# Side-chain chemistry at a minibinder interface with Skp

A binder lying along the exposed helices of the chaperone Skp must accommodate a mixed surface, where hydrophobic side chains and glycines sit among glutamines and charged residues. The chemical problem is to cover the nonpolar area without stranding polar groups that would otherwise be in water. The target was Skp from an unclassified Hymenobacter, possibly a single domain of it, and the binder was a 73-residue helical minibinder. All structures and binding effects were computed, not measured, and experiments might show otherwise.

Target sequence: MEAVADTDKIAFVVSEELLNNYQAMKDARKSFEAKVKGWSNQNDAIGRQFQSAIQKYQQQAASLTPEQRAATEQQLEAQRVKGGQLQQQLQQKAAEEEARMTKQVLDRVDKQVALYGKENGYRLILISAPSGTIAYGRKDLDITKEVTAYLNKEYSAKKK

Starting design: SNPVAVLLRVLFFLEQQLQALQQQLARLRRRYYRKGGGSKEIEEKMKELKEEIKEVKKIIKIYEKALKEKRRR

Here is the predicted structure of the unmutated complex.
Amino acid sequence: MEAVADTDKIAFVVSEELLNNYQAMKDARKSFEAKVKGWSNQNDAIGRQFQSAIQKYQQQAASLTPEQRAATEQQLEAQRVKGGQLQQQLQQKAAEEEARMTKQVLDRVDKQVALYGKENGYRLILISAPSGTIAYGRKDLDITKEVTAYLNKEYSAKKK
Amino acid sequence: SNPVAVLLRVLFFLEQQLQALQQQLARLRRRYYRKGGGSKEIEEKMKELKEEIKEVKKIIKIYEKALKEKRRR
Repeated sequence: MEAVADTDKIAFVVSEELLNNYQAMKDARKSFEAKVKGWSNQNDAIGRQFQSAIQKYQQQAASLTPEQRAATEQQLEAQRVKGGQLQQQLQQKAAEEEARMTKQVLDRVDKQVALYGKENGYRLILISAPSGTIAYGRKDLDITKEVTAYLNKEYSAKKK
Repeated sequence: SNPVAVLLRVLFFLEQQLQALQQQLARLRRRYYRKGGGSKEIEEKMKELKEEIKEVKKIIKIYEKALKEKRRR
């Protein structure tokens, strides 16, 4: 019987593979897509309303007095400025929601990986980013599939 | 027949193009920092997008000036 070494239980997780197969990330992406659809429709409607207003003016301008044309042109310019501001606000809201949802999932991953490490006696678990934080790792140290399964089991139990 | 309406339509399309470029740059910046901030490839792409944004902004200003001149008359 070999002596059991109590040192150096070290492993790594490939973050891209983990997140692509983590159901909470998949669900968060779906939820974000559903939320952004409404904002995308609002953004498109603002643009279509402005284009329609310009087209209507182009069709009617010759039958307007000079005073009526000036008033309409002032209103169209104000609509352009206001519409652009609203569209920018919608884009910012979508970006903020994407960041919030992503952070929420990544915070859960960090917590669950730490728990997995403690439960299984790891001294260190490295999370490899796409930027190549790990130049080389033996395949027997890659626990991405096991950790992903642990995460998905925890997530499935919480949804109940 | 209506130069103000034409200028407003052009400005609308240019502003939509600008918004699309700004969104592309924002996505590329997030990827850059996720990769640790050292990718020369991403730096070069960001530089190209910044130049495109700069050029579109210049064109928008030209058309805004033209719009103001037409409305004064």

Each round made one mutation in the best design so far and was judged against that design. Mutations always refer to binder residues.

## The end of helix 1 and the surface around target R80

In round 1, K35Q made the predicted interaction neither stronger nor weaker. Binder K35, at the end of helix 1, had formed a backbone hydrogen bond to target S131, whereas glutamine only grazed target P130 and S131. That bond appeared to contribute little, and lysine was retained.

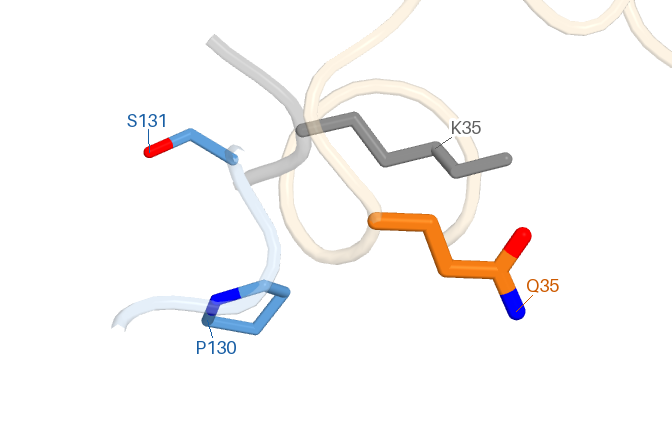
K35Q near target P130 and S131, with the old side chain in gray, the new one in orange and target residues in blue. These views use one predicted model apiece and draw its polar contacts as dashes; the text follows the consensus of the predictions, so the two can differ.

The predicted affinity of E15I, in round 2, came out far behind. Binder E15, in helix 1, had lain against target R80 and formed a salt bridge with it, while the variant could not be placed reliably on the target. Isoleucine offers no polar group to the arginine, which may explain the loss.

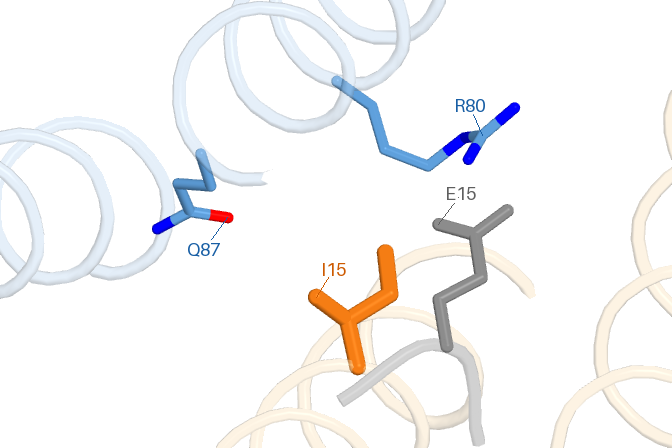
E15I with target R80 and Q87.

Round 3, L8I, gave no change in predicted affinity. In helix 1, the leucine had rested on target I54 and L76; isoleucine met target F50, I54 and E77, with small contact shifts elsewhere. Either hydrophobic shape seemed to suit this largely nonpolar patch, and leucine stayed.

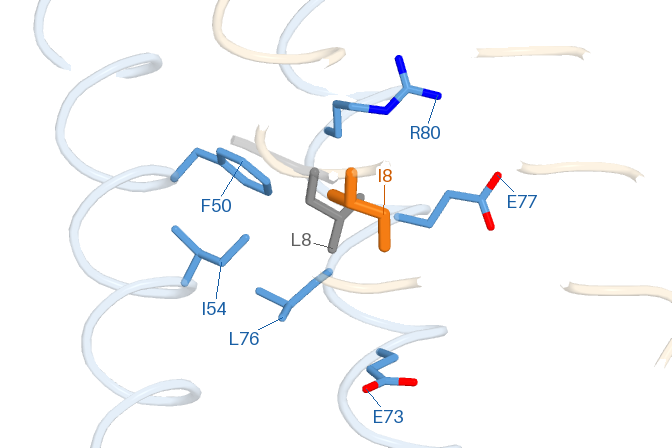
L8I among target F50, I54, E73, L76, E77 and R80.

For L8G in round 4, binding was predicted to be greatly weakened, and no dependable complex emerged. Glycine removes the side chain that covered target I54 and L76 and also favors helices poorly. Either effect could have contributed.

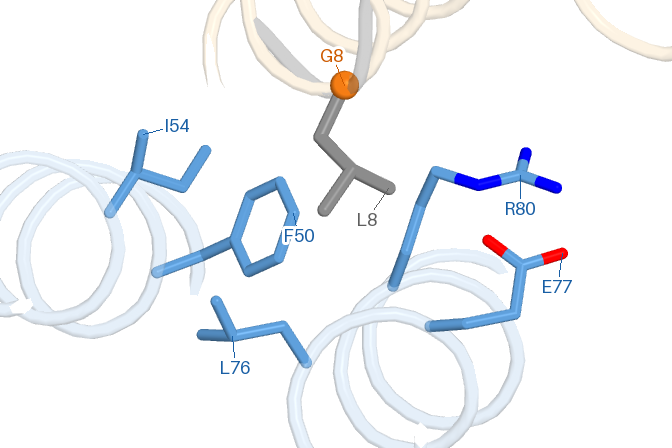
L8G laid onto the earlier design's pose, with target F50, I54, L76, E77 and R80.

As for E64K in round 5, the binder was expected to bind far worse. Binder E64 had reached from helix 2 to form a salt bridge with target R80, and the variant's placement was uncertain. Reversing the charge probably turned that attraction into repulsion.

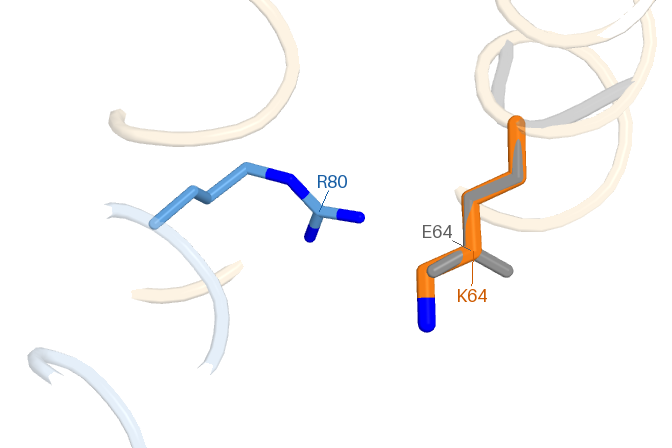
E64K laid onto the earlier design's pose, with target R80.

Round 6 tried K35F, and modelled binding held steady. Phenylalanine leaned on target A129 and P130 in place of the backbone hydrogen bond to target S131. Lysine, glutamine and phenylalanine thus performed alike, suggesting a peripheral position, and the mutation was set aside.

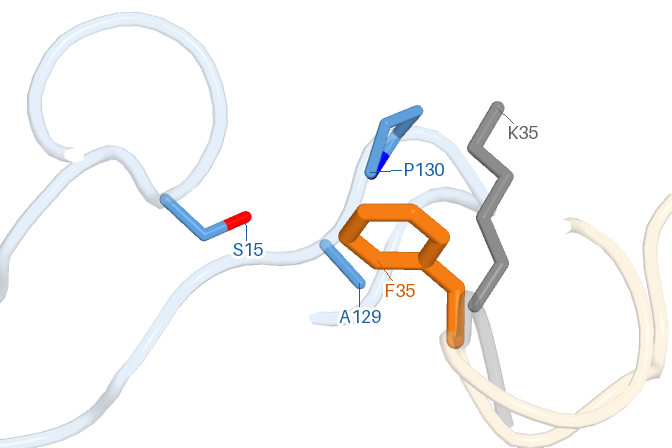
K35F with target S15, A129 and P130, the old binder laid onto the new pose.

In round 7, E15Y made the predicted interaction much weaker. The glutamate's pairing with target R80 gave way to a complex too uncertain to interpret. Tyrosine can hydrogen-bond, but its hydroxyl sits beyond a bulky, rigid ring and may have been unable to engage the arginine as glutamate did.

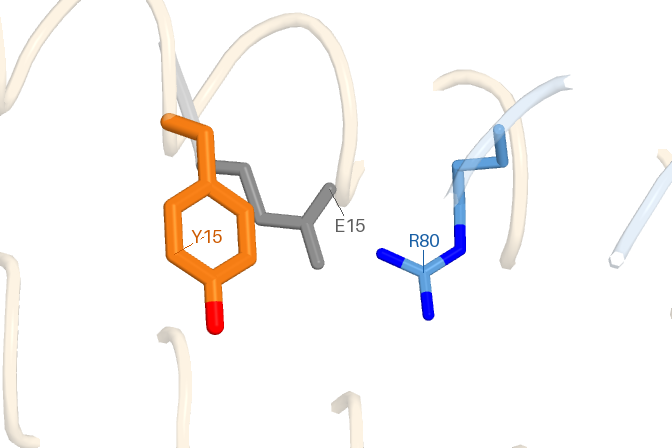
E15Y beside target R80.

## The first turns of helix 1 and the neighboring surface

The predicted affinity of A5L, in round 8, came out ahead. The alanine had touched target Y57 and Q58, while leucine contacted target I54 and Q58. Elsewhere, binder N2 gained a hydrogen bond to target E73, and binder L8 and L67 came against target E77. The longer side chain plausibly extended the hydrophobic cover over target I54. A5L was carried forward.

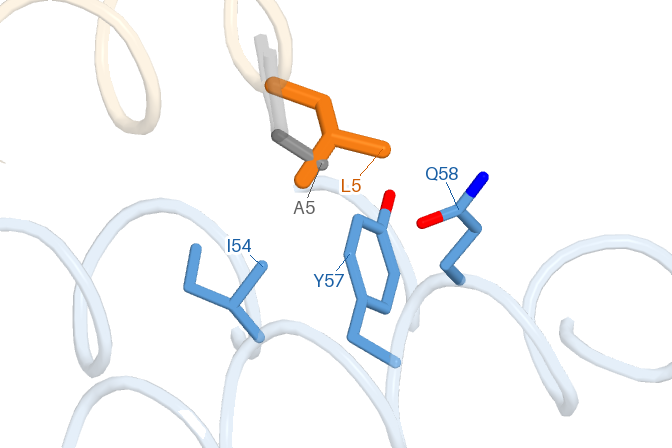
A5L with target I54, Y57 and Q58.

Round 9, L8P, brought a large loss in predicted affinity. Leucine had by then been in contact with target I54, L76 and E77, but the proline variant had no convincing binding mode. Proline is short and lacks the backbone NH that a helix uses. Together with the isoleucine and glycine results, this suggested a need for hydrophobic bulk on an intact helix.

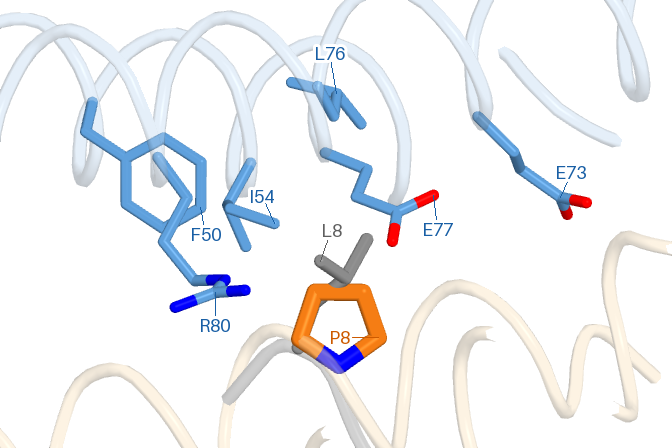
L8P laid onto the earlier design's pose, with target F50, I54, E73, L76, E77 and R80.

With L11R in round 10, computed binding was severely weakened. Binder L11 had lain against target R80, whose aliphatic stem can serve as a nonpolar surface. The variant could not be positioned with confidence, perhaps because it set one positive charge beside another, as E64K had.

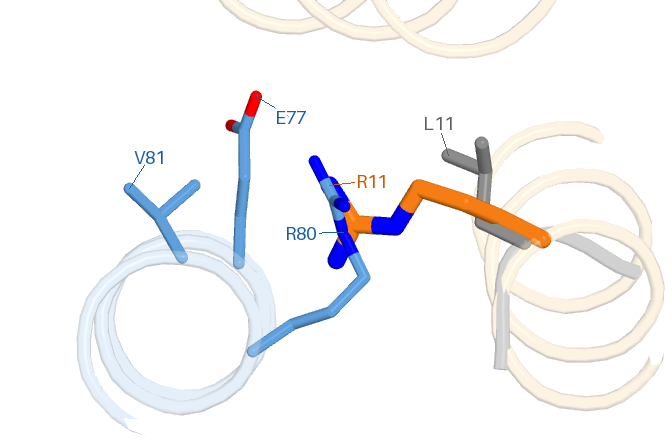
L11R laid onto the earlier design's pose, with target E77, R80 and V81.

As for E15P in round 11, the binder was predicted to bind much worse, again without a reliable complex. Proline has no group to replace the glutamate's polar contact with target R80, and it may also have distorted helix 1.

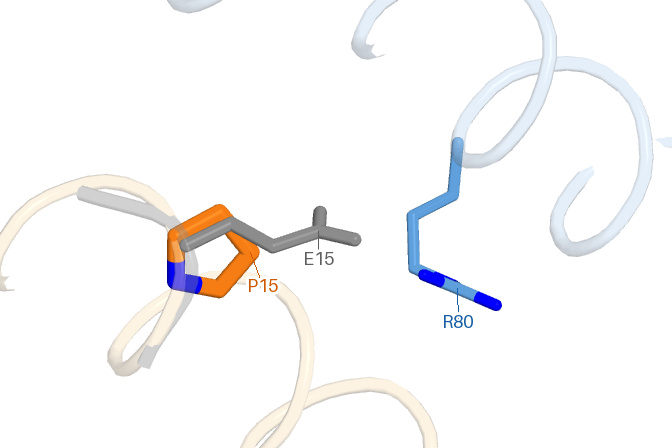
E15P laid onto the earlier design's pose, with target R80.

Round 12 tried R9M, and modelled binding stayed level. Methionine preserved the arginine's contact with target I54 but not its hydrogen bond to target Q58, while binder L5 picked up target Y57. The hydrogen bond was apparently dispensable or compensated, and arginine was kept.

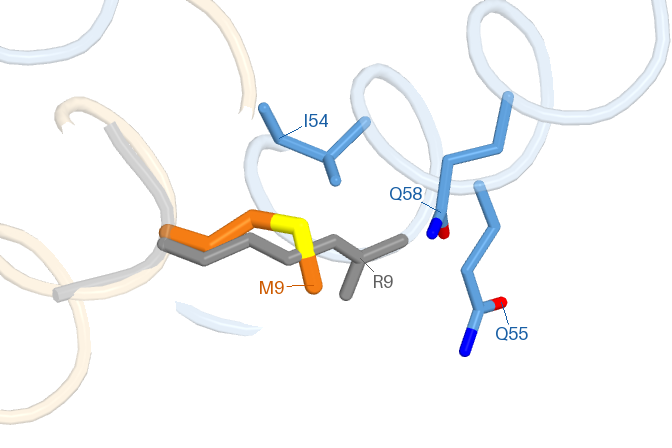
R9M with target I54, Q55 and Q58.

## The glutamine-rich surface and the far end of the interface

In round 13, Q19F made the predicted interaction stronger. Midway along helix 1, the glutamine had hydrogen-bonded to target N43 and Q87. The phenylalanine ring lay against both and reached target Q91, while binder Q16 gained a hydrogen bond to target Q87. Flat amide groups can stack on an aromatic ring, and this broader contact probably outweighed hydrogen bonds that had to compete with water. Q19F joined A5L in the best design so far.

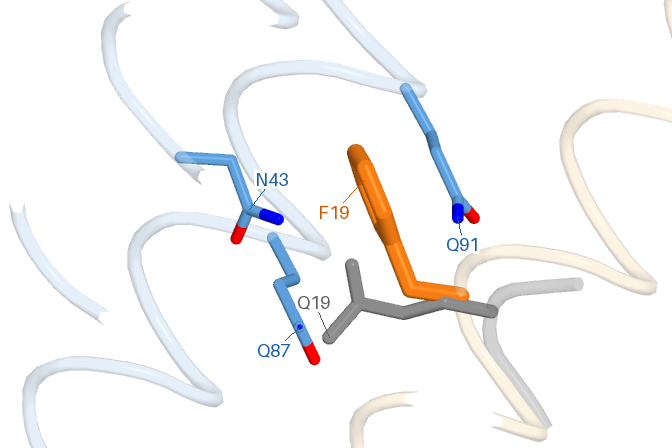
Q19F with target N43, Q87 and Q91.

The predicted affinity of R30A, in round 14, came out even. Late in helix 1, the arginine had been resting on target F32 and E98, and alanine retained only the former. Binder E15, Q16 and F19 made new contacts with target Q87, N43 and S40, respectively. The long side chain seemed unnecessary, but the mutation was not adopted.

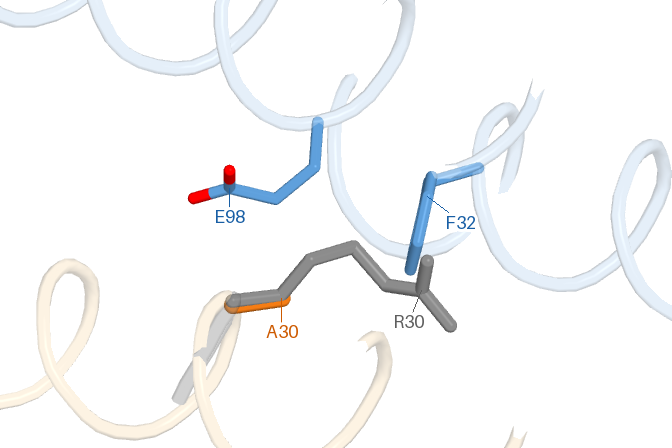
R30A with target F32 and E98, the old binder laid onto the new pose.

Round 15, G36A, produced no appreciable change in predicted affinity. This glycine in the binder's loop had only brushed target P130 and S131, whereas alanine made a backbone hydrogen bond to target E16. Binder Q16 also switched its hydrogen bond from target Q87 to N43. The new bond at this edge brought no evident benefit, and glycine remained.

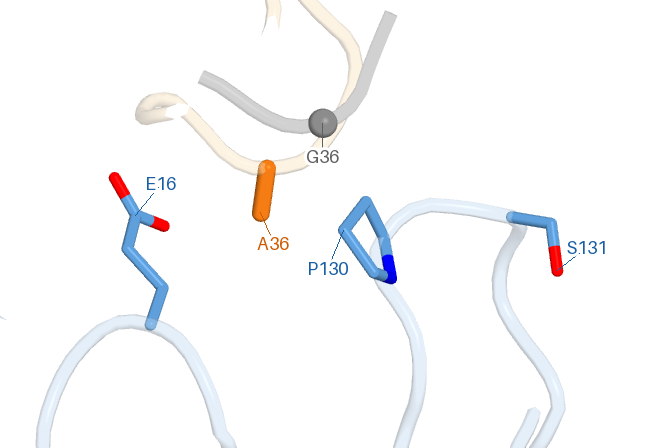
G36A with target E16, P130 and S131.

For Q22E in round 16, computed binding was essentially unchanged. Both the original glutamine in helix 1 and the glutamate hydrogen-bonded to target Q91, and glutamate also lay against it. Either can accept a hydrogen bond from a neutral amide, which may be why charge mattered little. Glutamine was retained.

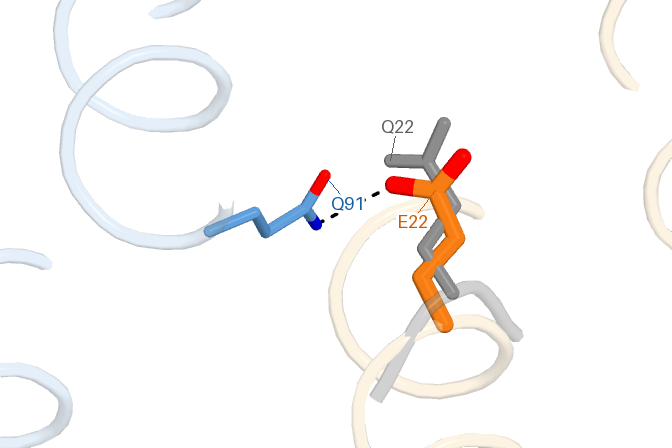
Q22E beside target Q91.

As for R30P in round 17, the binder was expected to bind about as well as before. Proline kept the contacts with target F32 and E98 and added target M101. Binder F19 reached target S40 and L90, and binder E15 formed a backbone hydrogen bond to target Q87. These additions yielded no predicted gain, so arginine stayed. Proline may have been tolerated here because distortion near the helix end spared the main interface.

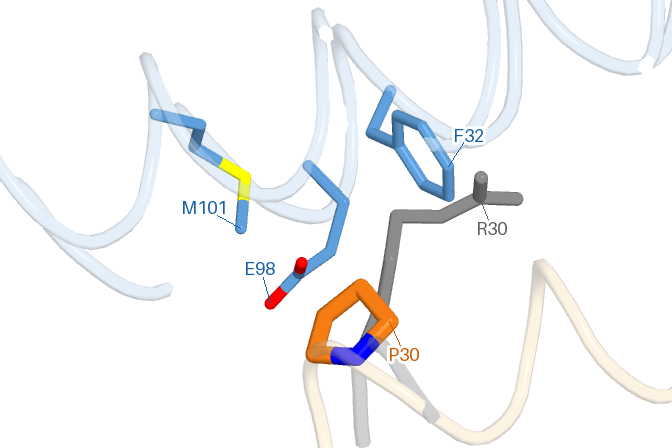
R30P with target F32, E98 and M101, the old binder laid onto the new pose.

## The middle and end of helix 1

Round 18 tried E15Q, and modelled binding rose. In place of the salt bridge, glutamine hydrogen-bonded to both the side chain and the backbone of target R80 and settled against target G84. The gain came despite losing the hydrogen bond from binder N2 to target Y57 and a salt bridge from binder R71 to target E77.

Glutamine has glutamate's reach, but can donate as well as accept hydrogen bonds and is less costly to remove from water. Given the losses with isoleucine, tyrosine and proline, the position appeared to need a flexible, well-placed polar group rather than a negative charge. E15Q was carried forward.

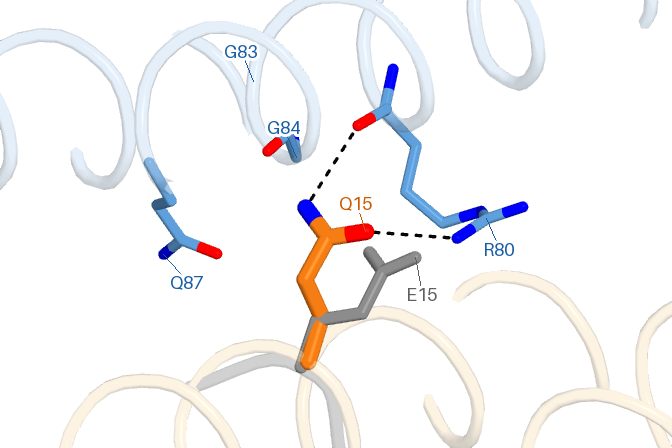
E15Q with target R80, G83, G84 and Q87.

In round 19, K35Q, now in the updated binder, left the predicted interaction about as strong as before. Lysine had only skimmed target E16 and P130, and glutamine made marginal contact with target E16. The position again appeared peripheral, and lysine was kept.

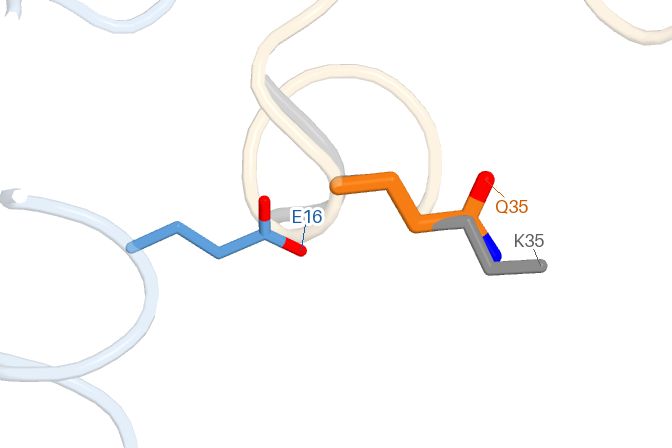
K35Q near target E16.

## What the predictions favor at this site

The best design overall combined A5L, Q19F and E15Q. It had a confidently modelled interface and was predicted to bind far better than the starting design.

Final design: SNPVLVLLRVLFFLQQQLFALQQQLARLRRRYYRKGGGSKEIEEKMKELKEEIKEVKKIIKIYEKALKEKRRR

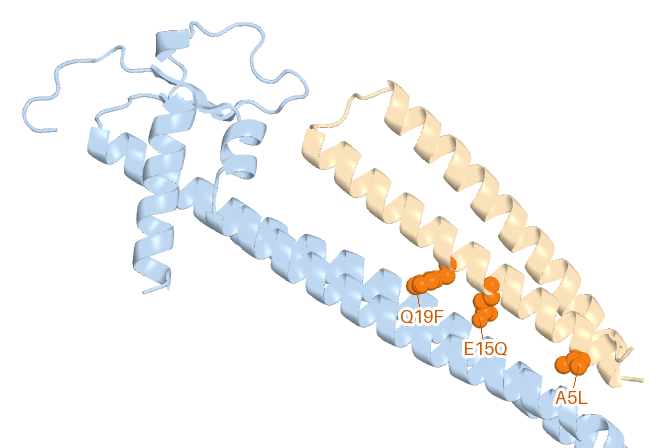
The final complex, with the target in pale blue, the binder in pale orange and side chains that differ from the start as orange spheres.

The predictions favored a continuous first helix with leucine at binder position 5 and leucine or isoleucine at position 8, covering the patch around target I54. Binder F12 lay on target G47, F50 and Q51, although its importance was never tested. Farther along, phenylalanine at binder position 19 was preferred to glutamine against target N43, Q87 and Q91.

Around target R80, the favored arrangement was leucine at binder position 11 for nonpolar contact, glutamine at 15 for hydrogen bonding and glutamate at 64 for charge pairing. Binder positions 9, 22, 30, 35 and 36 tolerated the mutations tried, without predicted benefit. The predictions argued against positive charge at binder positions 11 and 64, glycine or proline at 8, and isoleucine, tyrosine or proline at 15.